The target was the HTH hxlR-type domain-containing protein from Hymenobacter.

Target sequence: MENPIDVLVQLIKGKHKADILMYLNPAPRRFSDVRRHLGEAVSERILTKQLRELEAAGLVQRQVFAEVPPRVEYSLTAYGYTLCPVLKQMWYWGHAYRKQKKQALTGVYQSPTGQMEPKLTSV

Starting minibinder sequence: SAIKRALRQDLVLQKRVYEVKKEDLLEEKAESGGKNDAEIDRKLAELDREYAKSSRGIKAAEAQ

The two are predicted to dock like this:
Amino acid sequence: MENPIDVLVQLIKGKHKADILMYLNPAPRRFSDVRRHLGEAVSERILTKQLRELEAAGLVQRQVFAEVPPRVEYSLTAYGYTLCPVLKQMWYWGHAYRKQKKQALTGVYQSPTGQMEPKLTSV
Amino acid sequence: SAIKRALRQDLVLQKRVYEVKKEDLLEEKAESGGKNDAEIDRKLAELDREYAKSSRGIKAAEAQ
């Protein structure tokens, strides 16, 4: 049977979806603001697809304001807001893991001669 | 409600995320020996602005 964690993984699968959700957390954003946040390397087509999938999952809502030209904004649904604490804890864990792994690669090693080499410090 | 509980937790975690990001930038600044101060200071200012905006938004949503 499907693990409930797998349900969450499938909902936010892909590099950009979690980042988009966290960026929409405090306020509605325009498409161009989201794209700028993700970086210019992210194509309009890819971002449109990601936002559509998040909308279909019930995490994001799209609102069109009747002005000239029309203004389109994206925001979290109420359900989407309940996911944000989970994403932030995942972020925190990932940050700590990455930092630990980086320090392990640059840590002090005892050589075969028994001589201790000091940890590289940068200031 | 469950939504309000999630928003309160989100506010706490938002502050922790902000503090970690700020610590990383300050550590980078110290390690660069002044080479990147202007860029790092810009990132710090942006981080502060986004944190203030995010904090206000979460608090406003919780109050609703």

Nothing here was measured in the laboratory: all structures and binding effects were computational predictions.

## Candidate 1

The first mutations to the binder were K53->E/A61->R, both in helix 2. K53 had sat near the like charge of target R29, and A61 had made no steady contact. The pair was predicted to strengthen binding and was kept. E53 formed a salt bridge with target R29 and lay against P26, while R61 packed against target Y81 and hydrogen-bonded to it. Either relieving the repulsion or reaching the tyrosine could have explained the gain.

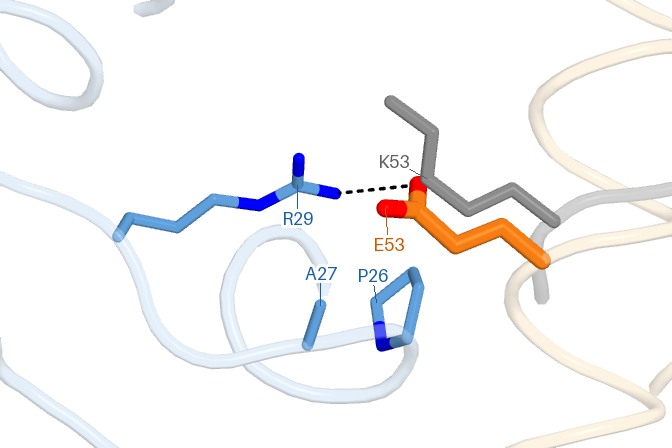
K53->E beside target P26, A27 and R29, with the old side chain gray, the new one orange and the target's residues blue. These views use one predicted model apiece and draw its polar contacts as dashes; the description keeps to bonds found in a majority of the models.

## Candidate 2

S54->Q lengthened a helix 2 residue that rested on target P26. The ranking was essentially unchanged, so serine stayed. Glutamine met the same proline, while binder E53 lost its contact there. The extra length apparently offered no net benefit.

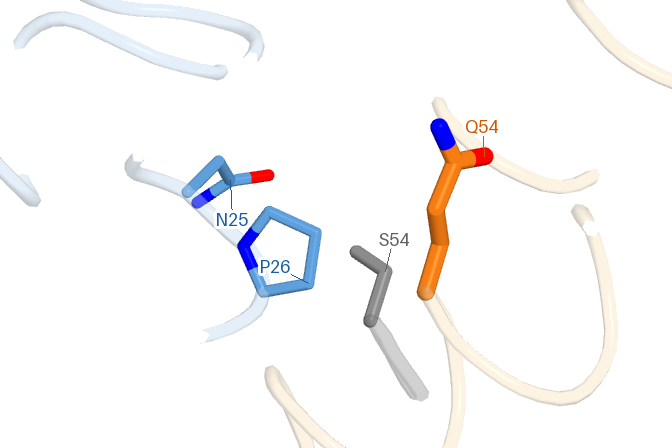
S54->Q near target N25 and P26.

## Candidate 3

In A6->G/R16->G/R61->E, the helix 1 residues A6 and R16 had touched target T82 and grazed Y92, respectively, and R61 had engaged target Y81. The candidate ranked worse and was dropped. No bound arrangement could be modelled reliably. The glycines may have destabilized helix 1, and glutamate may have been a poor substitute at 61.

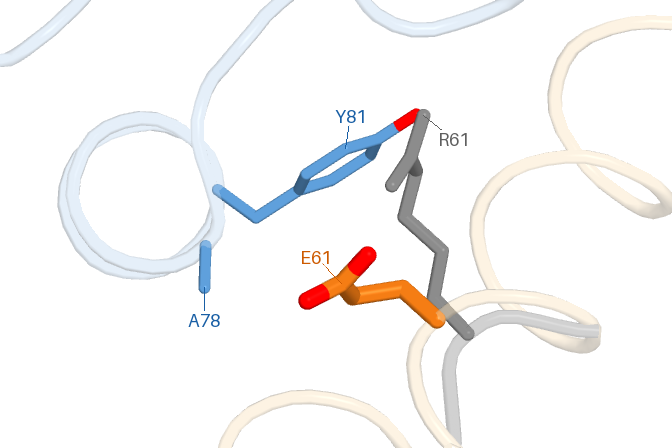
R61->E near target A78 and Y81.

## Candidate 4

S54->T added a methyl group to the binder serine lying against target P26. Predicted binding strengthened, making this the best design so far. Threonine touched the same proline, so no new partner explained the gain. Its compact, branched side chain may simply have fitted the target loop more closely.

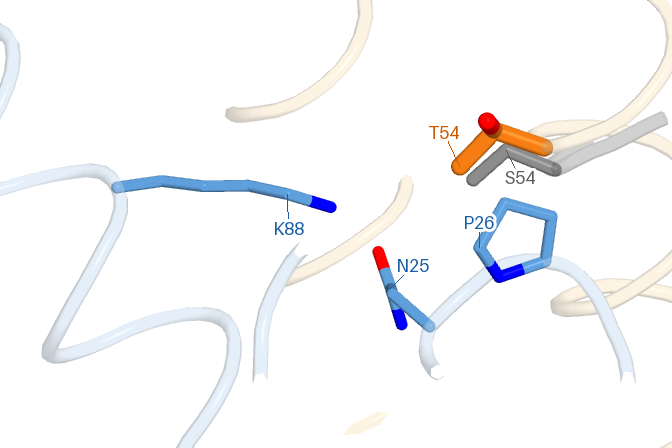
S54->T with target N25, P26 and K88.

## Candidate 5

I3->L/V17->M/E53->F involved both helices. I3 had skimmed target A78 and T82, V17 had packed against target K88 and W91, and E53 had touched target P26 and paired with R29. The combination ranked better, and all three mutations were carried forward.

L3 settled on target A78, M17 added target M22 to valine's partners, and F53 covered target P26 and A27 at the expense of the salt bridge. Binder I58 gained packing with target N25, while binder Q14 lost its packing with K88. Broader nonpolar contact probably helped, though no single mutation could be credited.

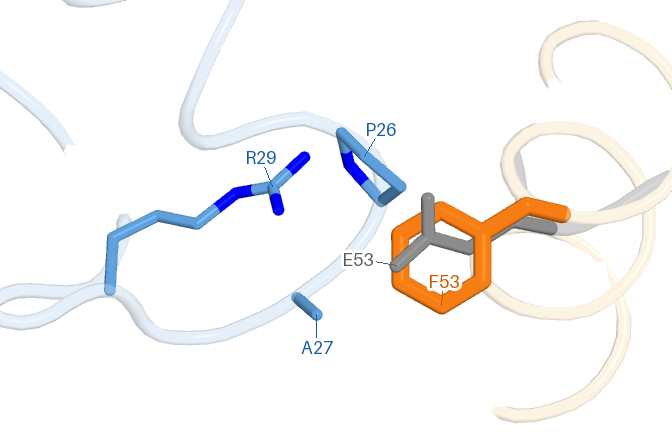
E53->F beside target P26, A27 and R29.

## Candidate 6

L7->F/R16->K/M17->F changed helix 1, where L7 had contacted target Y81, R16 target Y92, and M17 target M22, K88 and W91. Binding was predicted to weaken sharply, and the set was discarded. F7 and K16 kept their partners. F17 lost target K88 and gained a backbone hydrogen bond with Y92. Binder D10 left target C84, and binder R61 gained hydrogen bonds to the backbone of target N25 and P26. The rigid new rings may have shifted how the binder sat.

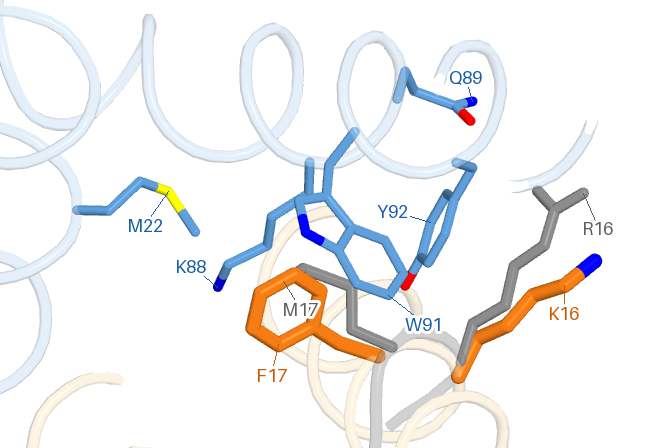
M17->F/R16->K among target M22, K88, W91 and Y92.

## Candidate 7

Next came D10->N/D24->E/R61->L. In helix 1, D10 had formed a salt bridge with target K88, hydrogen-bonded to N25 and packed against C84, P85 and K88. D24 had bonded to target H95 and K99, and R61 had leaned on target Y81. This candidate ranked far worse and was not kept. Its placement on the target was too uncertain to read contacts from. Losing the charge at 10 was one plausible cause.

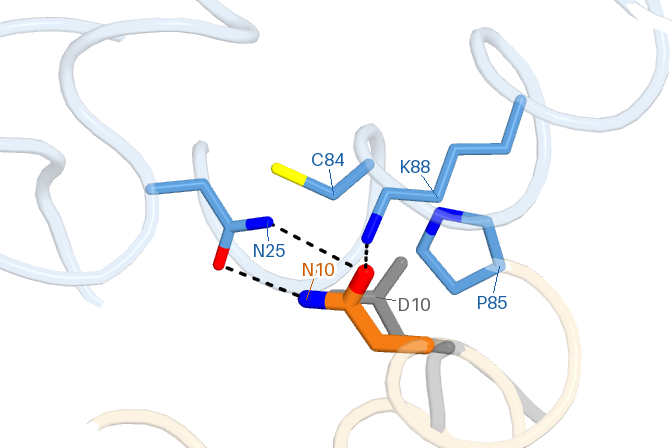
D10->N among target N25, C84, P85 and K88.

## Candidate 8

A6->M/D24->M/E27->M put methionines along helix 1. A6 had touched target T82, both acids had formed salt bridges with target K99, and D24 had hydrogen-bonded to target H95. A large loss in predicted binding ruled the set out. M6 reached target P85 as well as T82, but M24 merely packed against target H95 and M27 had no lasting partner. Binder L3, L7 and D10 lost target A78, Y81 and C84, respectively. Both the missing charge pairs and crowding at 6 could have contributed.

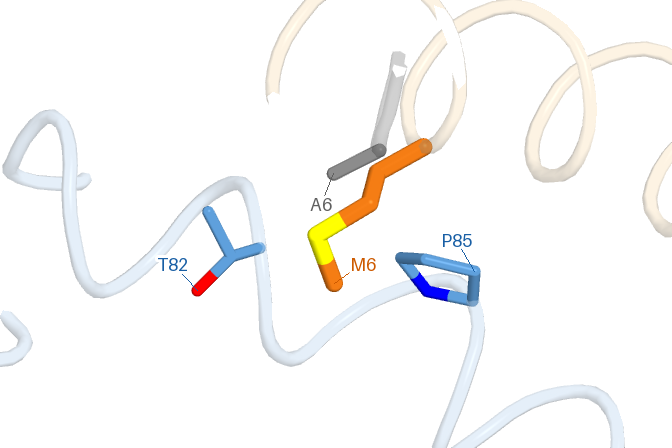
A6->M next to target T82 and P85.

## Candidate 9

R61->A alone restored the starting residue where arginine had lain against target Y81. The design ranked far worse, and arginine stayed. Alanine had no stable contact, and binder I58 came away from target N25, although binder D24 gained packing with target H95. This isolated the value of R61, whose reach probably helped hold the end of helix 2 against the target.

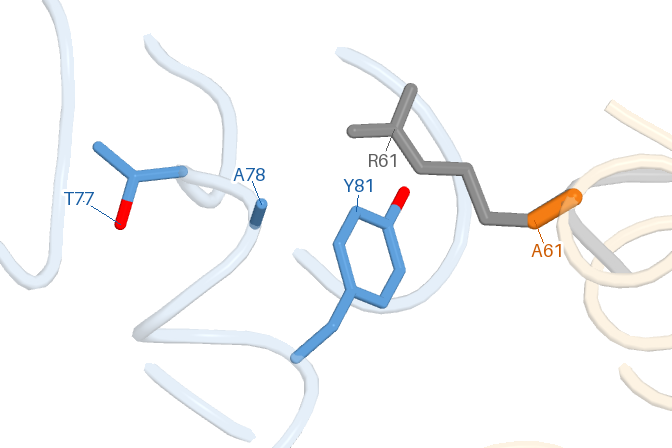
R61->A near target T77, A78 and Y81.

## Candidate 10

D10->N/V20->T neutralized the binder aspartate paired with target K88 and added polarity where valine had met target W91, Y92 and H95. Predicted binding was much weaker, and neither mutation was retained. N10 hydrogen-bonded to target K88 and still touched P85, but the salt bridge and the contacts with N25 and C84 were gone. T20 lost target Y92, binder F53 lost target A27, and binder R61 bonded to the backbone of target L76. A neutral amide seemed unable to replace the carboxylate, though threonine may have shared the blame.

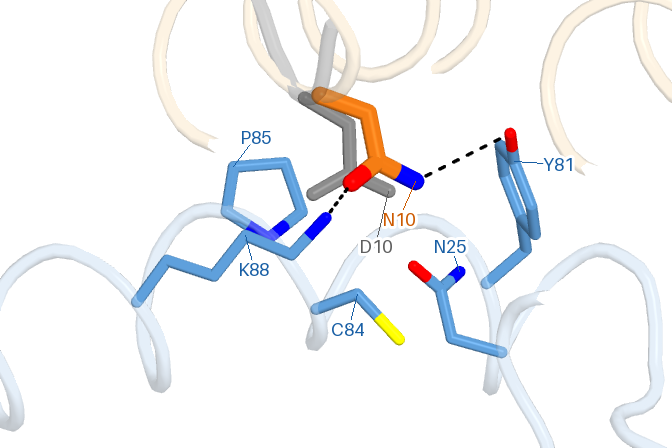
D10->N with target N25, Y81, C84, P85 and K88.

## Candidate 11

L13->T/R61->M replaced the helix 1 leucine spanning target P85, K88 and Q89, along with the arginine on target Y81. It ranked far worse than the best design so far and was set aside. T13 no longer reached target P85, while M61 still packed against Y81. Less hydrophobic surface at 13, the loss of arginine's polar tip, or both may have been responsible.

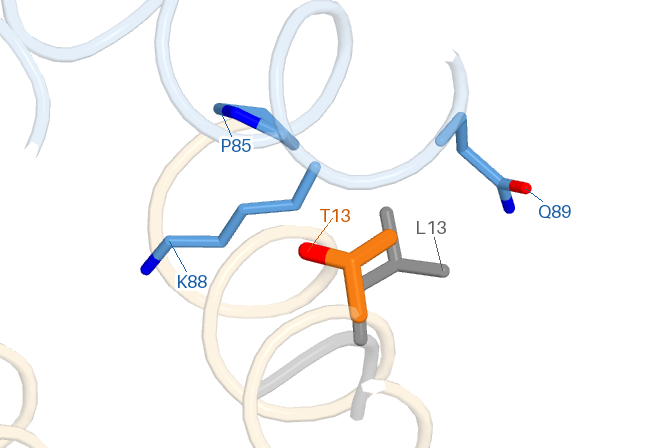
L13->T facing target P85, K88 and Q89.

## Candidate 12

L13->M/R16->K/V20->A altered the middle of helix 1. L13 had contacted target P85, K88 and Q89, R16 target Y92, and V20 target W91, Y92 and H95. Together they were predicted to strengthen binding, and the candidate became the best design so far.

M13 exchanged target P85 for Y92, K16 stayed on Y92, and A20 touched only target W91. Binder D24 gained packing with target H95, while binder L3 left target A78. A flexible chain at 13 and less bulk at 20 may have let the helix settle against the aromatic residues, but their effects were not separated.

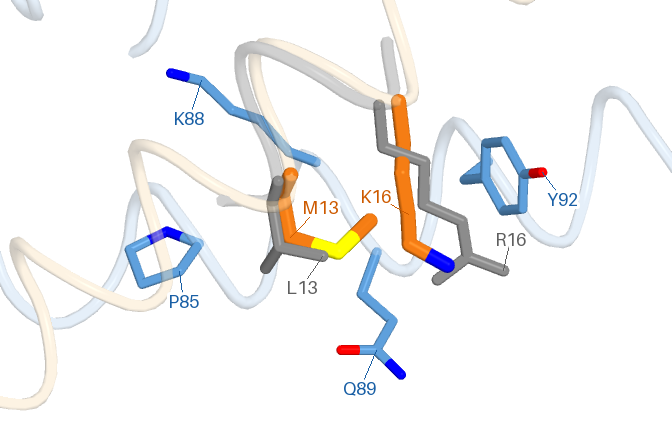
L13->M/R16->K with target P85, K88, Q89 and Y92.

## Candidate 13

A20->Q/T54->S enlarged the binder residue on target W91 and trimmed the one on target P26. The result ranked far worse and was rejected. Q20 added contact with target H95 as binder D24 lost its packing there, and S54 still touched target P26. Glutamine may have crowded D24, and the return to serine undid a mutation that had helped on its own.

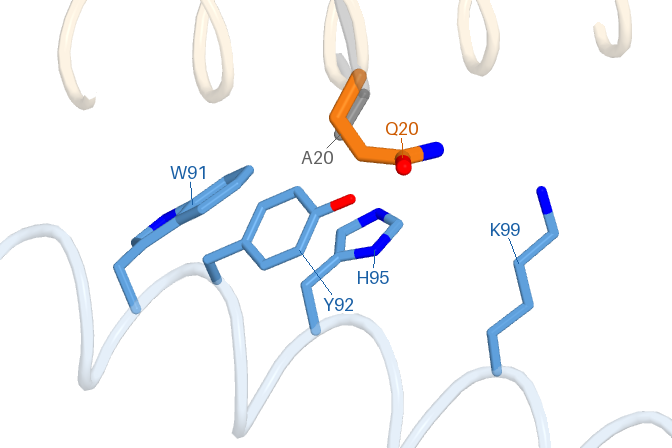
A20->Q near target W91, Y92, H95 and K99.

## Candidate 14

Before K16->Q/F53->K/R61->A, K16 had rested on target Y92, F53 on target P26, A27 and R29, and R61 had been hydrogen-bonded to target Y81. Modelled binding weakened greatly, so none was adopted. Q16 kept its partner, but K53 only brushed target P26 and A61 held no steady contact. Binder A20 replaced M13 against target Y92, and binder I58 again lost target N25. Alanine at 61 had already been costly alone, and uncovering the loop probably added to the loss.

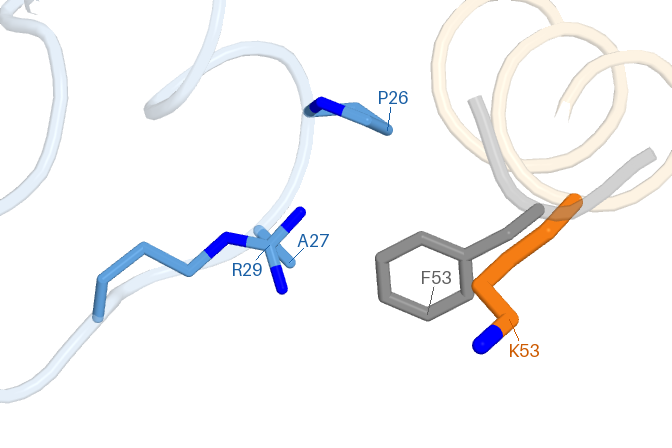
F53->K beside target P26, A27 and R29.

## Candidate 15

A20->S/K21->D changed neighboring helix 1 residues that both lay against target W91. The pair ranked worse and was left behind. Both new side chains still touched the tryptophan, but binder D24 lost its packing with target H95. A hydroxyl and a short carboxylate may have suited the ring less than alanine's methyl and lysine's aliphatic stem.

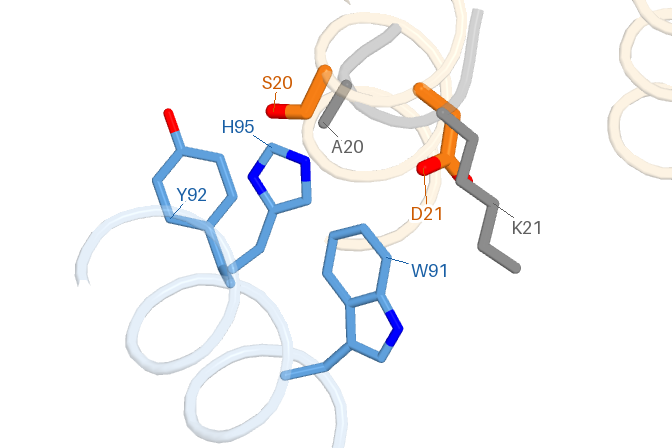
A20->S/K21->D alongside target W91, Y92 and H95.

## Candidate 16

R61->L replaced the binder arginine that both packed against and hydrogen-bonded to target Y81. It was predicted to weaken binding, and arginine remained. Leucine touched target Y81 and P26 without the hydrogen bond, and binder M17 lost target M22. Nonpolar contact apparently supplied only part of what arginine offered.

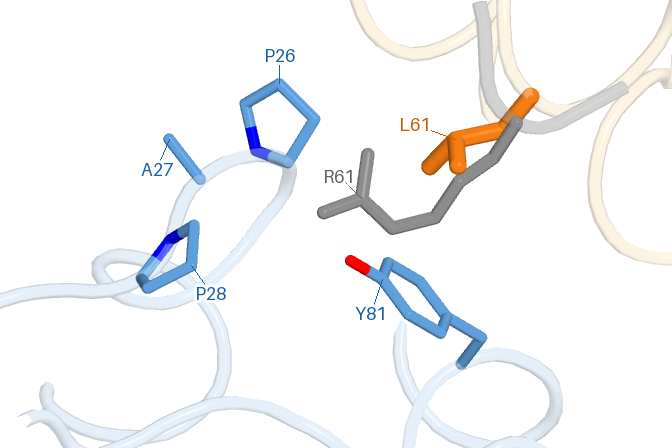
R61->L with target P26, A27, P28 and Y81.

## Candidate 17

D10->E/M17->R lengthened the binder acid that engaged target N25, P85 and K88, and put a charge where methionine had met target M22, K88 and W91. The candidate ranked far worse and was discarded. The prediction gave no dependable bound structure. Arginine may have been repelled by target K88, or glutamate may have been too long for its site.

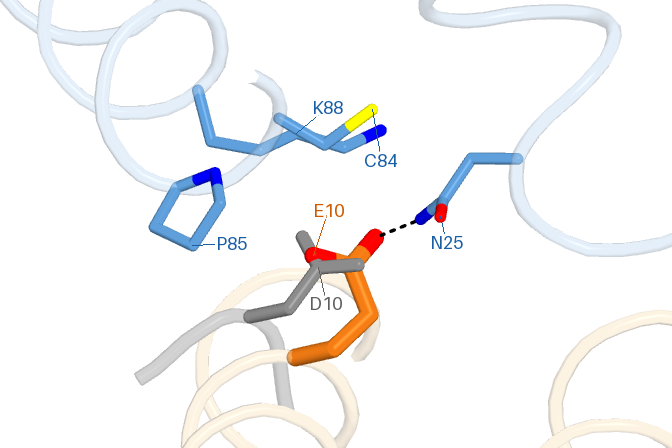
D10->E among target N25, C84, P85 and K88.

## Candidate 18

D10->P changed only the binder aspartate that linked target N25 and K88 and lay against P85. Predicted binding fell steeply, and aspartate was retained. Proline made just a glancing contact with target K88, and binder A6, L7 and Q9 lost target T82, Y81 and P85, respectively. Proline probably distorted helix 1 as well as removing the polar bonds, so the loss could not be assigned to charge alone.

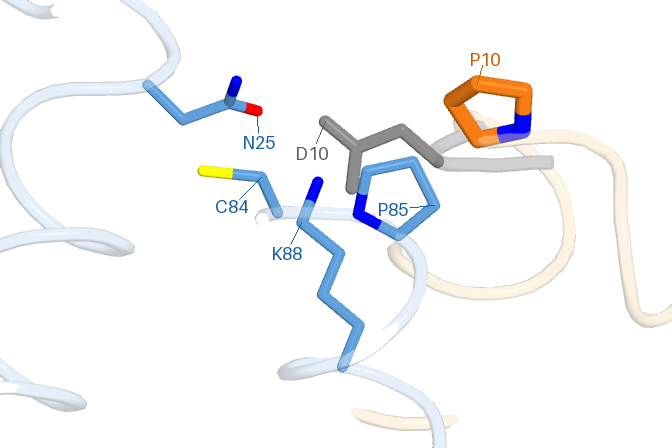
D10->P among target N25, C84, P85 and K88.

## The best design

Candidate 12 was the best overall, ranking far better than the start, with a confidently predicted interface. It carried I3->L/L13->M/R16->K/V17->M/V20->A/K53->F/S54->T/A61->R.

Final sequence: SALKRALRQDLVMQKKMYEAKKEDLLEEKAESGGKNDAEIDRKLAELDREYAFTSRGIKAREAQ

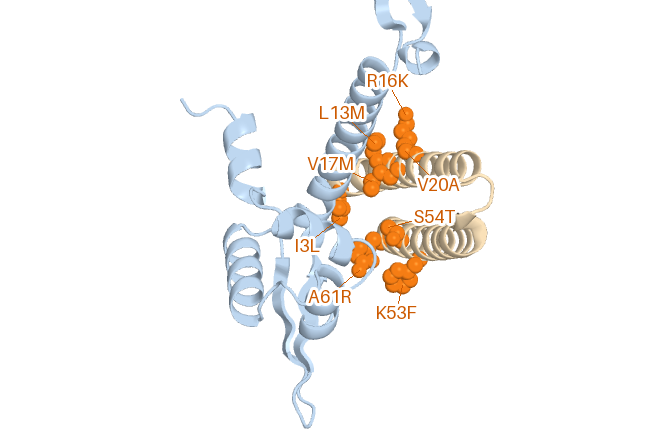
The whole final complex, with the target pale blue, the binder pale orange and the side chains that differ from the start as orange spheres.

## What the predictions favored

On binder helix 1, the predictions favored aspartate at 10, bonded to target N25 and K88. Every candidate that replaced it ranked far worse, although only proline was tried alone. Flexible methionines at 13 and 17 and a small alanine at 20 suited the target surface around M22, K88, W91 and Y92, with the caveat that each arrived alongside other mutations. The best design also had lysines at 16 and 21 against target Y92 and W91, acids at 24 and 27 paired with target K99, and A6 and L7 on target T82 and Y81.

On helix 2, single mutations gave the clearest support to threonine at 54, against target P26, and arginine at 61, against target Y81. The favored combination also laid phenylalanine at 53 across target P26, A27 and R29.

The predictions argued against proline at 10 and alanine or leucine at 61. On the weaker evidence of combined mutations, they also disfavored glycines in helix 1, removal of the interface acids, extra bulk at 6 or 7, phenylalanine or arginine at 17, polar residues at 13 or 20, aspartate at 21, and lysine at 53 beside target R29.